# Shaping a minibinder against a YkgJ family protein

Our target is a YkgJ family cysteine cluster protein from a Xanthomonadales bacterium, possibly just one domain of it. The site is an exposed strand together with the loops and short helices around it.

Here is the target sequence: MTERKCFPCNACCQGWMISSVVEMAPGKPCQHCISEGCAIYPDRPRIPCQIYRCAWLREDGGLPEDFRPDICGAIVSLGRVWNGWTVIRATPTGAEIPGATLDWIKAYAVRLNTPLMIQQNLVEDGQYGAAKILGYGPPEFVAAVRNAINVDDIIKL

And here is our 88-residue starting binder: QTIDISPFPNLKVRVIRVAKKREDYVVLRVEMKDGLSFAIVMTEDRVFAYIFGEDSDFSASFERTVRKIRRILRENVRELFRELQRMR

Structure prediction before any mutation:
């Protein structure tokens, strides 16, 4: 019944998630990112770092022990909103989410009756400048993703 | 509102439309002649490209074209962004 802690996971600091506050993006890890996590963990900025809790860390997330992001290859987020949809978000901790991890997350999204949105951030010339946004769920959600022009919620961190 | 596509003559762009304007960014919809499309988010000094769909929708050739269009837009982003904010 031990409460989960991020240590030694450093996936959120490695730039797979984007923040102008701590100046991290794909290809540019946060300056405080070390191999065991965040070097300033107790003193992290409240926004975004202390407020953000990945689904693995959350008590209500229901992810297995081996779905810590640095182990499974994905950061899963709950309670995100995109284009009026409440979605589960997943971001790879690499070029792509490993196949077994992705299959599990898709099944997880079905169990939660919630659409899944994958954001694969792409680095070009050492800088974040592109992403593929992949949608899974009901046909109307998939169609909305294919025809999306609303990027407000995607570019926010 | 549309954007002059003469800078992209060999990239098979059909039309670039302004989809959304905000004080500090604009969203462009790029429509390709083959029916594929993608979004560009442009600020005064940055250009981002977003491809939406399922992974099977996209070829390496399409992704390379998206990157080329992003780079062309980035070369004059400050002037283009300011020009777009003045247009109606």
């Amino acid at each position: 019944m031990t409460e989960r802690k991020c240590f030694p996971c450093n996936a959120c600091c490695q730039g797979w998630m984007i923040s102008s506050v701590v100046e991290m993006a794909p290809g540019k890890p946060c300056q405080h990112c070390i191999s065991e996590g965040c070097a300033i963990y107790p003193d992290r900025p409240r926004i975004p770092c202390q407020i953000y809790r990945c689904a693995w860390l959350r008590e209500d997330g229901g992810l297995p022990e081996d779905f810590r992001p640095d182990i499974c290859g994905a950061i899963v987020s709950l309670g995100r909103v995109w284009n009026g949809w409440t979605v589960i978000r997943a971001t790879p901790t690499g070029a792509e989410i490993p196949g077994a991890t992705l299959d599990w997350i898709k099944a997880y999204a079905v169990r939660l009756n919630t659409p899944l949105m994958i954001q694969q951030n792409l680095v070009e010339d050492g800088q974040y400048g592109a992403a593929k946004i992949l949608g899974y769920g009901p046909p109307e959600f998939v169609a909305a993703v294919r025809n999306a022009i609303n990027v407000d919620d995607i570019i926010k961190l | 509102q549309t954007i002059d596509i003469s800078p992209f003559p060999n990239l098979k762009v059909r039309v670039i439309r302004v989809a959304k304007k905000r004080e500090d960014y604009v969203v462009l919809r790029v429509e390709m002649k083959d029916g594929l499309s993608f979004a560009i988010v442009m600020t005064e000094d940055r250009v981002f490209a977003y491809i939406f769909g399922e992974d099977s929708d996209f070829s390496a050739s399409f992704e390379r074209t998206v990157r080329k269009i992003r780079r062309i837009l980035r070369e004059n982003v400050r002037e283009l962004f300011r020009e777009l904010q003045r247009m109606r």

Every structure and every effect we discuss comes from comparing computed models, with nothing measured. Each variant is built on the best design so far, which we call the template, and judged against it.

## 1. Positions 49 and 63

After A to S at position 49 and E to G at position 63, predicted binding is about the same. Serine keeps the backbone hydrogen bonds to target G129 and A131, which need no particular side chain. Glycine gives up a helix salt bridge to target K132, apparently a dispensable one.

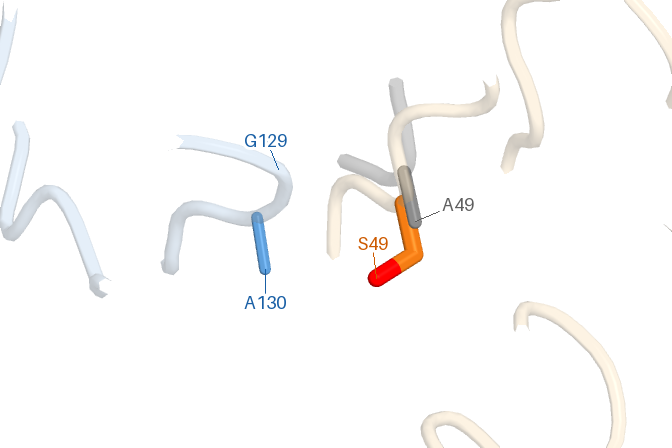
A to S at 49 near target G129 and A130, with the old side chain gray, the new one orange and target residues blue. Here and below, any dashes link polar atoms that lie close in one sampled model; some don't hold up in repeat predictions, and the text doesn't count them.

## 2. Position 53

The next change is G to A at position 53, and the computed verdict is neutral. This loop residue keeps its backbone bond to target I133 and loses the one to G135, while binder D55 gains contact with target L134.

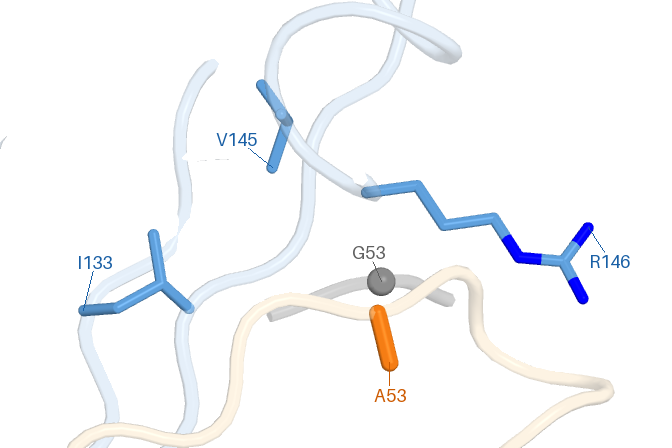
G to A at 53, with target I133, V145 and R146.

## 3. Position 71

Swapped into the template, R to A at position 71 hardly alters predicted binding. A salt bridge to target E124 disappears, but binder R67 and R70 also pair with that glutamate and probably cover the loss.

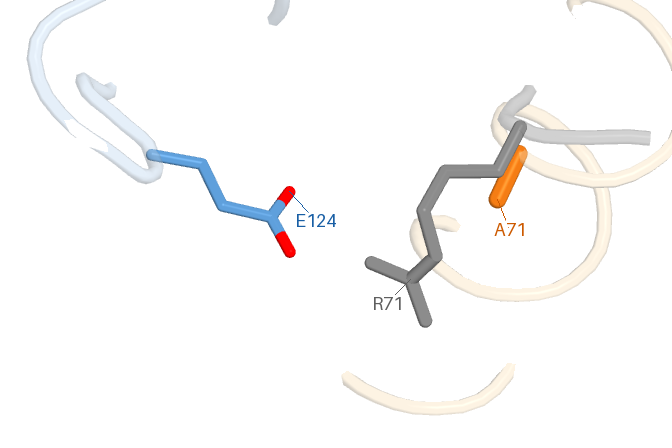
R to A at 71, with target E124.

## 4. Positions 52 and 53

F to M at position 52, with G to L at position 53, looks neutral for predicted affinity. Methionine stays in the hydrophobic patch of target I133, A148 and V151 but no longer reaches V145 or I154. Leucine loses glycine's backbone bonds and only grazes the target. The contacts don't explain why this is tolerated.

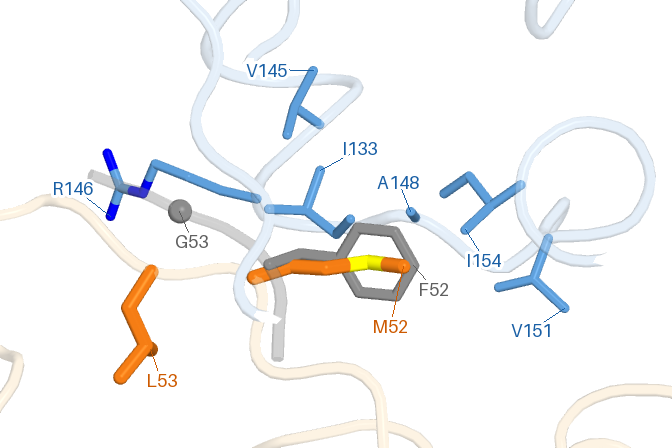
F to M at 52 and G to L at 53, with target I133, V145, A148, V151 and I154.

## 5. Positions 20 and 25

Modelled binding after K to D at position 20 and Y to D at position 25 is essentially unchanged. These strand residues lose a salt bridge and a hydrogen bond, respectively, to target D152. Water competes well for such polar contacts, which may limit their value.

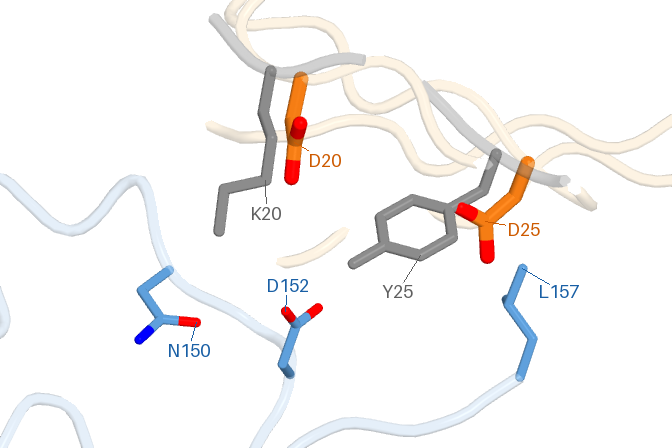
K to D at 20 and Y to D at 25, near target N150, D152 and L157.

## 6. Positions 27 and 63

Now take V to A at position 27 and E to S at position 63: the predicted effect is neutral. Alanine is too short to reach target V151, which other binder residues also cover, and the bridge to target K132 again seems expendable.

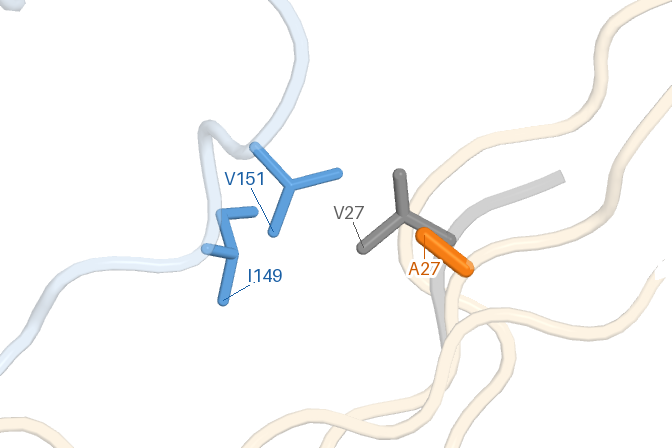
V to A at 27, with target I149 and V151.

## 7. Position 46

Put into the template, R to Q at position 46 severely impairs predicted binding. The loop arginine donates a hydrogen bond to the backbone of target Y128. With the shorter, uncharged glutamine, the binder has no reliable placement, so we cannot trace the loss to particular contacts.

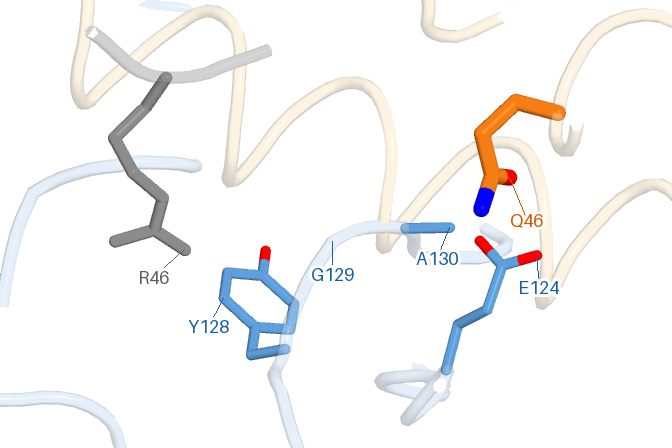
R to Q at 46, laid onto the earlier design's pose, with target E124, Y128, G129 and A130.

## 8. Positions 50 and 57

Y to W at position 50, with D to N at position 57, makes little expected difference to affinity. On the binder's pairing strand, tryptophan keeps packing against target A131, I133, I154 and I155, trading V151 for Q119. Asparagine drops a salt bridge to target R146. Either both changes are mild or they offset each other.

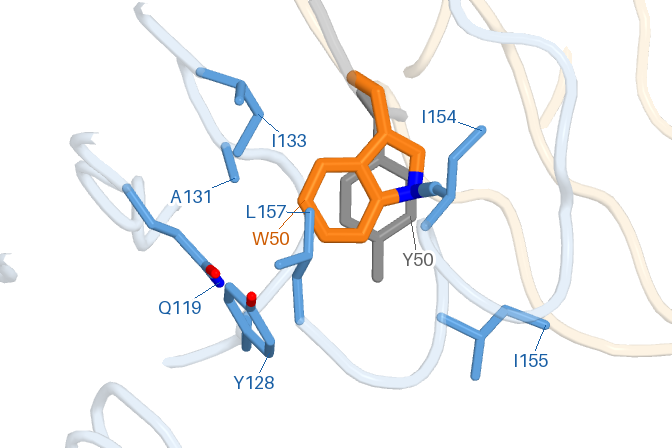
Y to W at 50, with target Q119, A131, I133, I154 and I155.

## 9. Positions 55 and 75

Predicted binding after D to E at position 55 and E to K at position 75 improves. The loop residue 55 trades its salt bridge to target K132 for a glancing touch on L134 and Y136. Position 75, in the helix, has no lasting contact before or after. The contacts don't explain the gain, but both mutations enter the template.

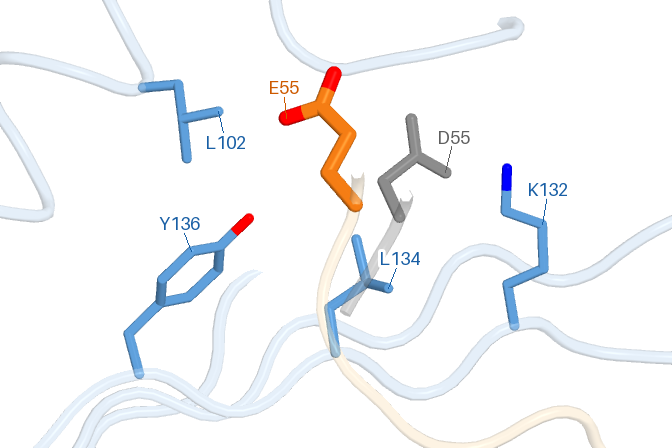
D to E at 55, with target K132, L134 and Y136.

## 10. Positions 56 and 63

This variant has S to K at position 56 and E to I at position 63, and the computed verdict is stronger binding. Isoleucine exchanges the bridge to target K132 for packing on L122, a hydrophobic match that glycine and serine did not offer. Lysine 56, previously a serine without steady contact, sits near the like-charged target R146. That makes isoleucine the likelier contributor, though neither is tested alone. We carry both forward.

Notice that binder R46 loses its bond to target Y128 here, so that bond alone probably doesn't account for variant 7.

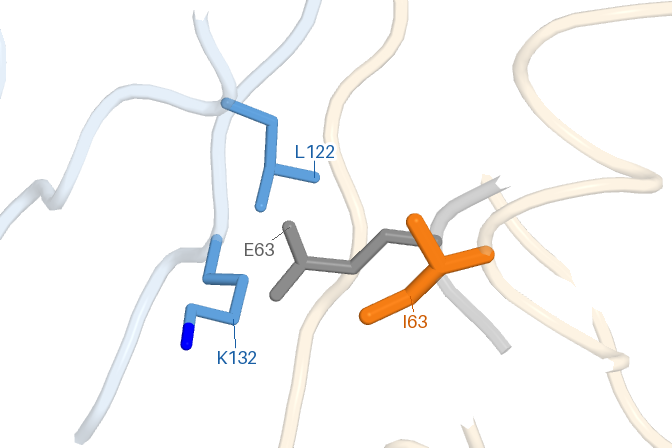
E to I at 63, with target L122 and K132.

## 11. Position 23

Swapped in, E to P at position 23 leaves predicted binding much as it is. Neither side chain holds on to the target, and the loop seems to accept proline's rigidity.

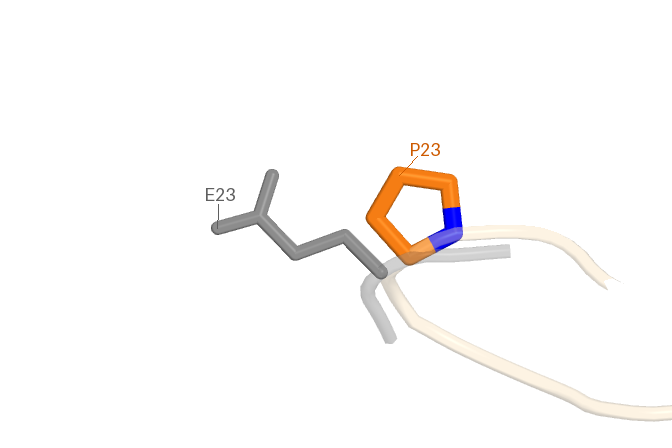
E to P at 23, with no target residue near enough to draw.

## 12. Position 48

F to N at position 48 brings a large predicted loss of affinity. The phenylalanine, on the pairing strand, lies against target A25, P26 and G129, whereas asparagine only brushes G129. A small polar group is probably a poor substitute for a broad ring on this nonpolar surface.

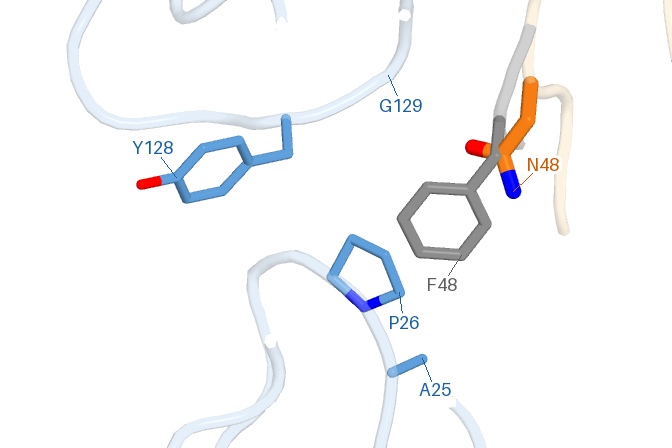
F to N at 48, with target A25, P26, Y128 and G129.

## 13. Positions 48 and 52

After F to L at position 48 and F to W at position 52, modelled binding falls sharply. Leucine keeps target P26 and G129 but loses A25. Tryptophan remains in the hydrophobic patch but loses target I149. Both are still nonpolar, so shape may be the issue.

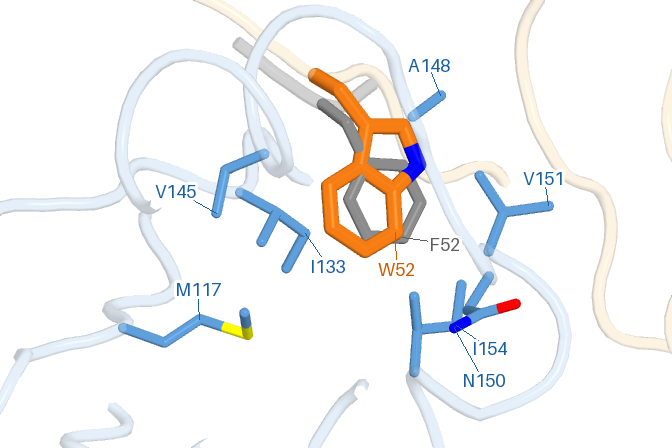
F to W at 52, with target I133, V145, A148, V151 and I154.

## 14. Positions 53 and 58

With G to F at position 53 and F to D at position 58, the prediction is strongly destabilizing. The new ring packs on target K132 and L134, the surface that binder F58 covered and aspartate leaves. The whole binder shifts, losing contacts with target S20, V151 and D152. Either mutation could be responsible.

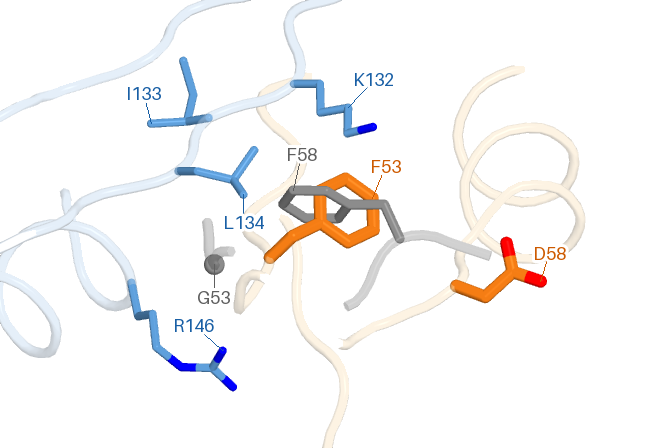
G to F at 53 and F to D at 58, with the old binder laid onto the new pose, near target K132, I133, L134 and R146.

## 15. Positions 48 and 52

Introduced together, F to L at position 48 and F to M at position 52 impair predicted binding. Leucine moves off target A25 and P26 toward Y128, and methionine loses I149 and V151. Only position 52 differs from variant 13, so methionine does less harm there than tryptophan. Since methionine was also tolerated in variant 4, suspicion falls on the leucine.

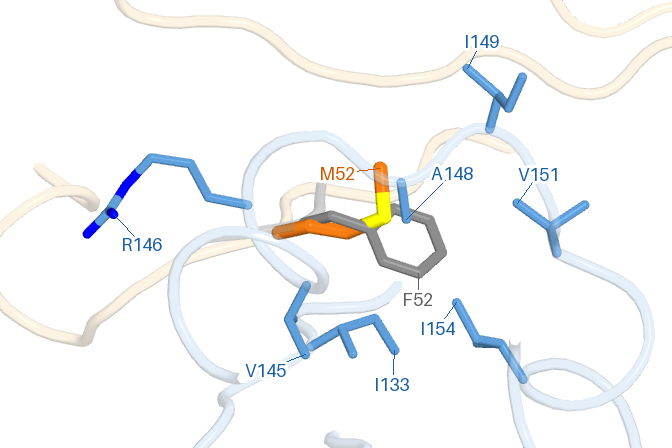
F to M at 52, with target I133, V145, A148, I149 and V151.

## 16. Position 20

K to H at position 20 gives a predicted gain in affinity. Lysine's packing and salt bridge with target D152 give way to a hydrogen bond. The compact ring may hold that bond with less flexibility to lose, though variant 5 suggests the contact isn't essential. Histidine joins the template.

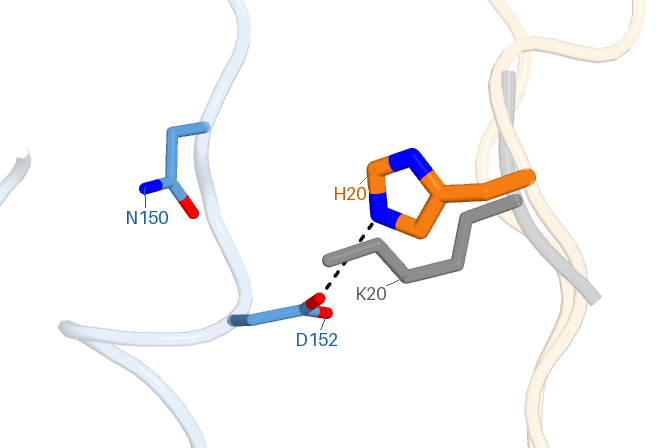
K to H at 20, with target N150 and D152.

## 17. Positions 52 and 74

Expected binding after F to Y at position 52 and R to W at position 74 is reduced. Tyrosine gains a hydrogen bond to the backbone of target N150 but loses contact with W82. Its hydroxyl may be awkward in so nonpolar a pocket. Helix position 74 makes no steady contact either way, yet we cannot exclude it as a cause.

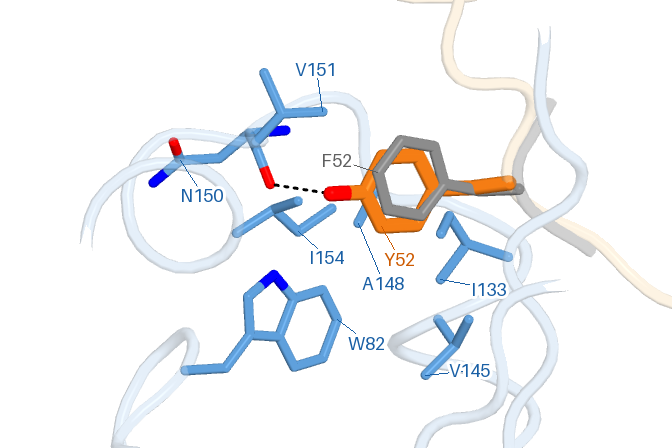
F to Y at 52, with target W82, I133, V145, N150 and V151.

## 18. Position 53

For G to E at position 53, the computed verdict is much weaker binding. Glutamate keeps the backbone bond to target I133, packs on K132 and L134, and even forms a salt bridge with K132, so its contacts don't explain the loss. Size alone is unlikely, since leucine was tolerated in variant 4. Perhaps a charge is costly to bury here.

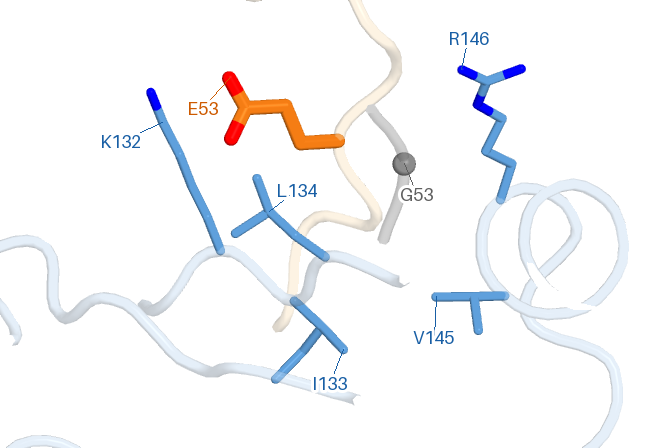
G to E at 53, with target K132, I133, L134 and R146.

## What this target wants

The best design is variant 16, which carries H20, E55, K56, I63 and K75 and is predicted to bind far better than the start.

Its sequence is: QTIDISPFPNLKVRVIRVAHKREDYVVLRVEMKDGLSFAIVMTEDRVFAYIFGEEKDFSASFIRTVRKIRRILRKNVRELFRELQRMR

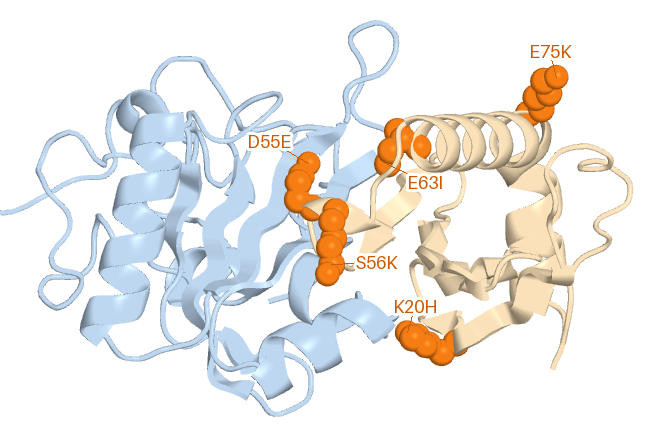
The final complex, with the target pale blue, the binder pale orange and side chains that differ from the start as orange spheres.

The predictions favor a binder whose residues 49, 51 and 53 pair through their backbones with target G129, A131 and I133, flanked by large nonpolar side chains. They favor phenylalanine at 48 against target P26 and Y128, tyrosine or tryptophan at 50 over I154 and I155, and phenylalanine at 52 in the pocket around I133, V145 and V151. Glycine remains the safe choice at 53.

Around that core, they favor keeping binder R46 and F58, with histidine at 20 facing target D152 and, less certainly, isoleucine at 63 against L122. Several outlying salt bridges appear optional, and adding one guarantees nothing.

The models argue against glutamine at binder position 46, asparagine at 48, tryptophan at 52 and glutamate at 53. Leucine at 48, tyrosine at 52, phenylalanine at 53 and aspartate at 58 are also suspect, although each appears only alongside another mutation.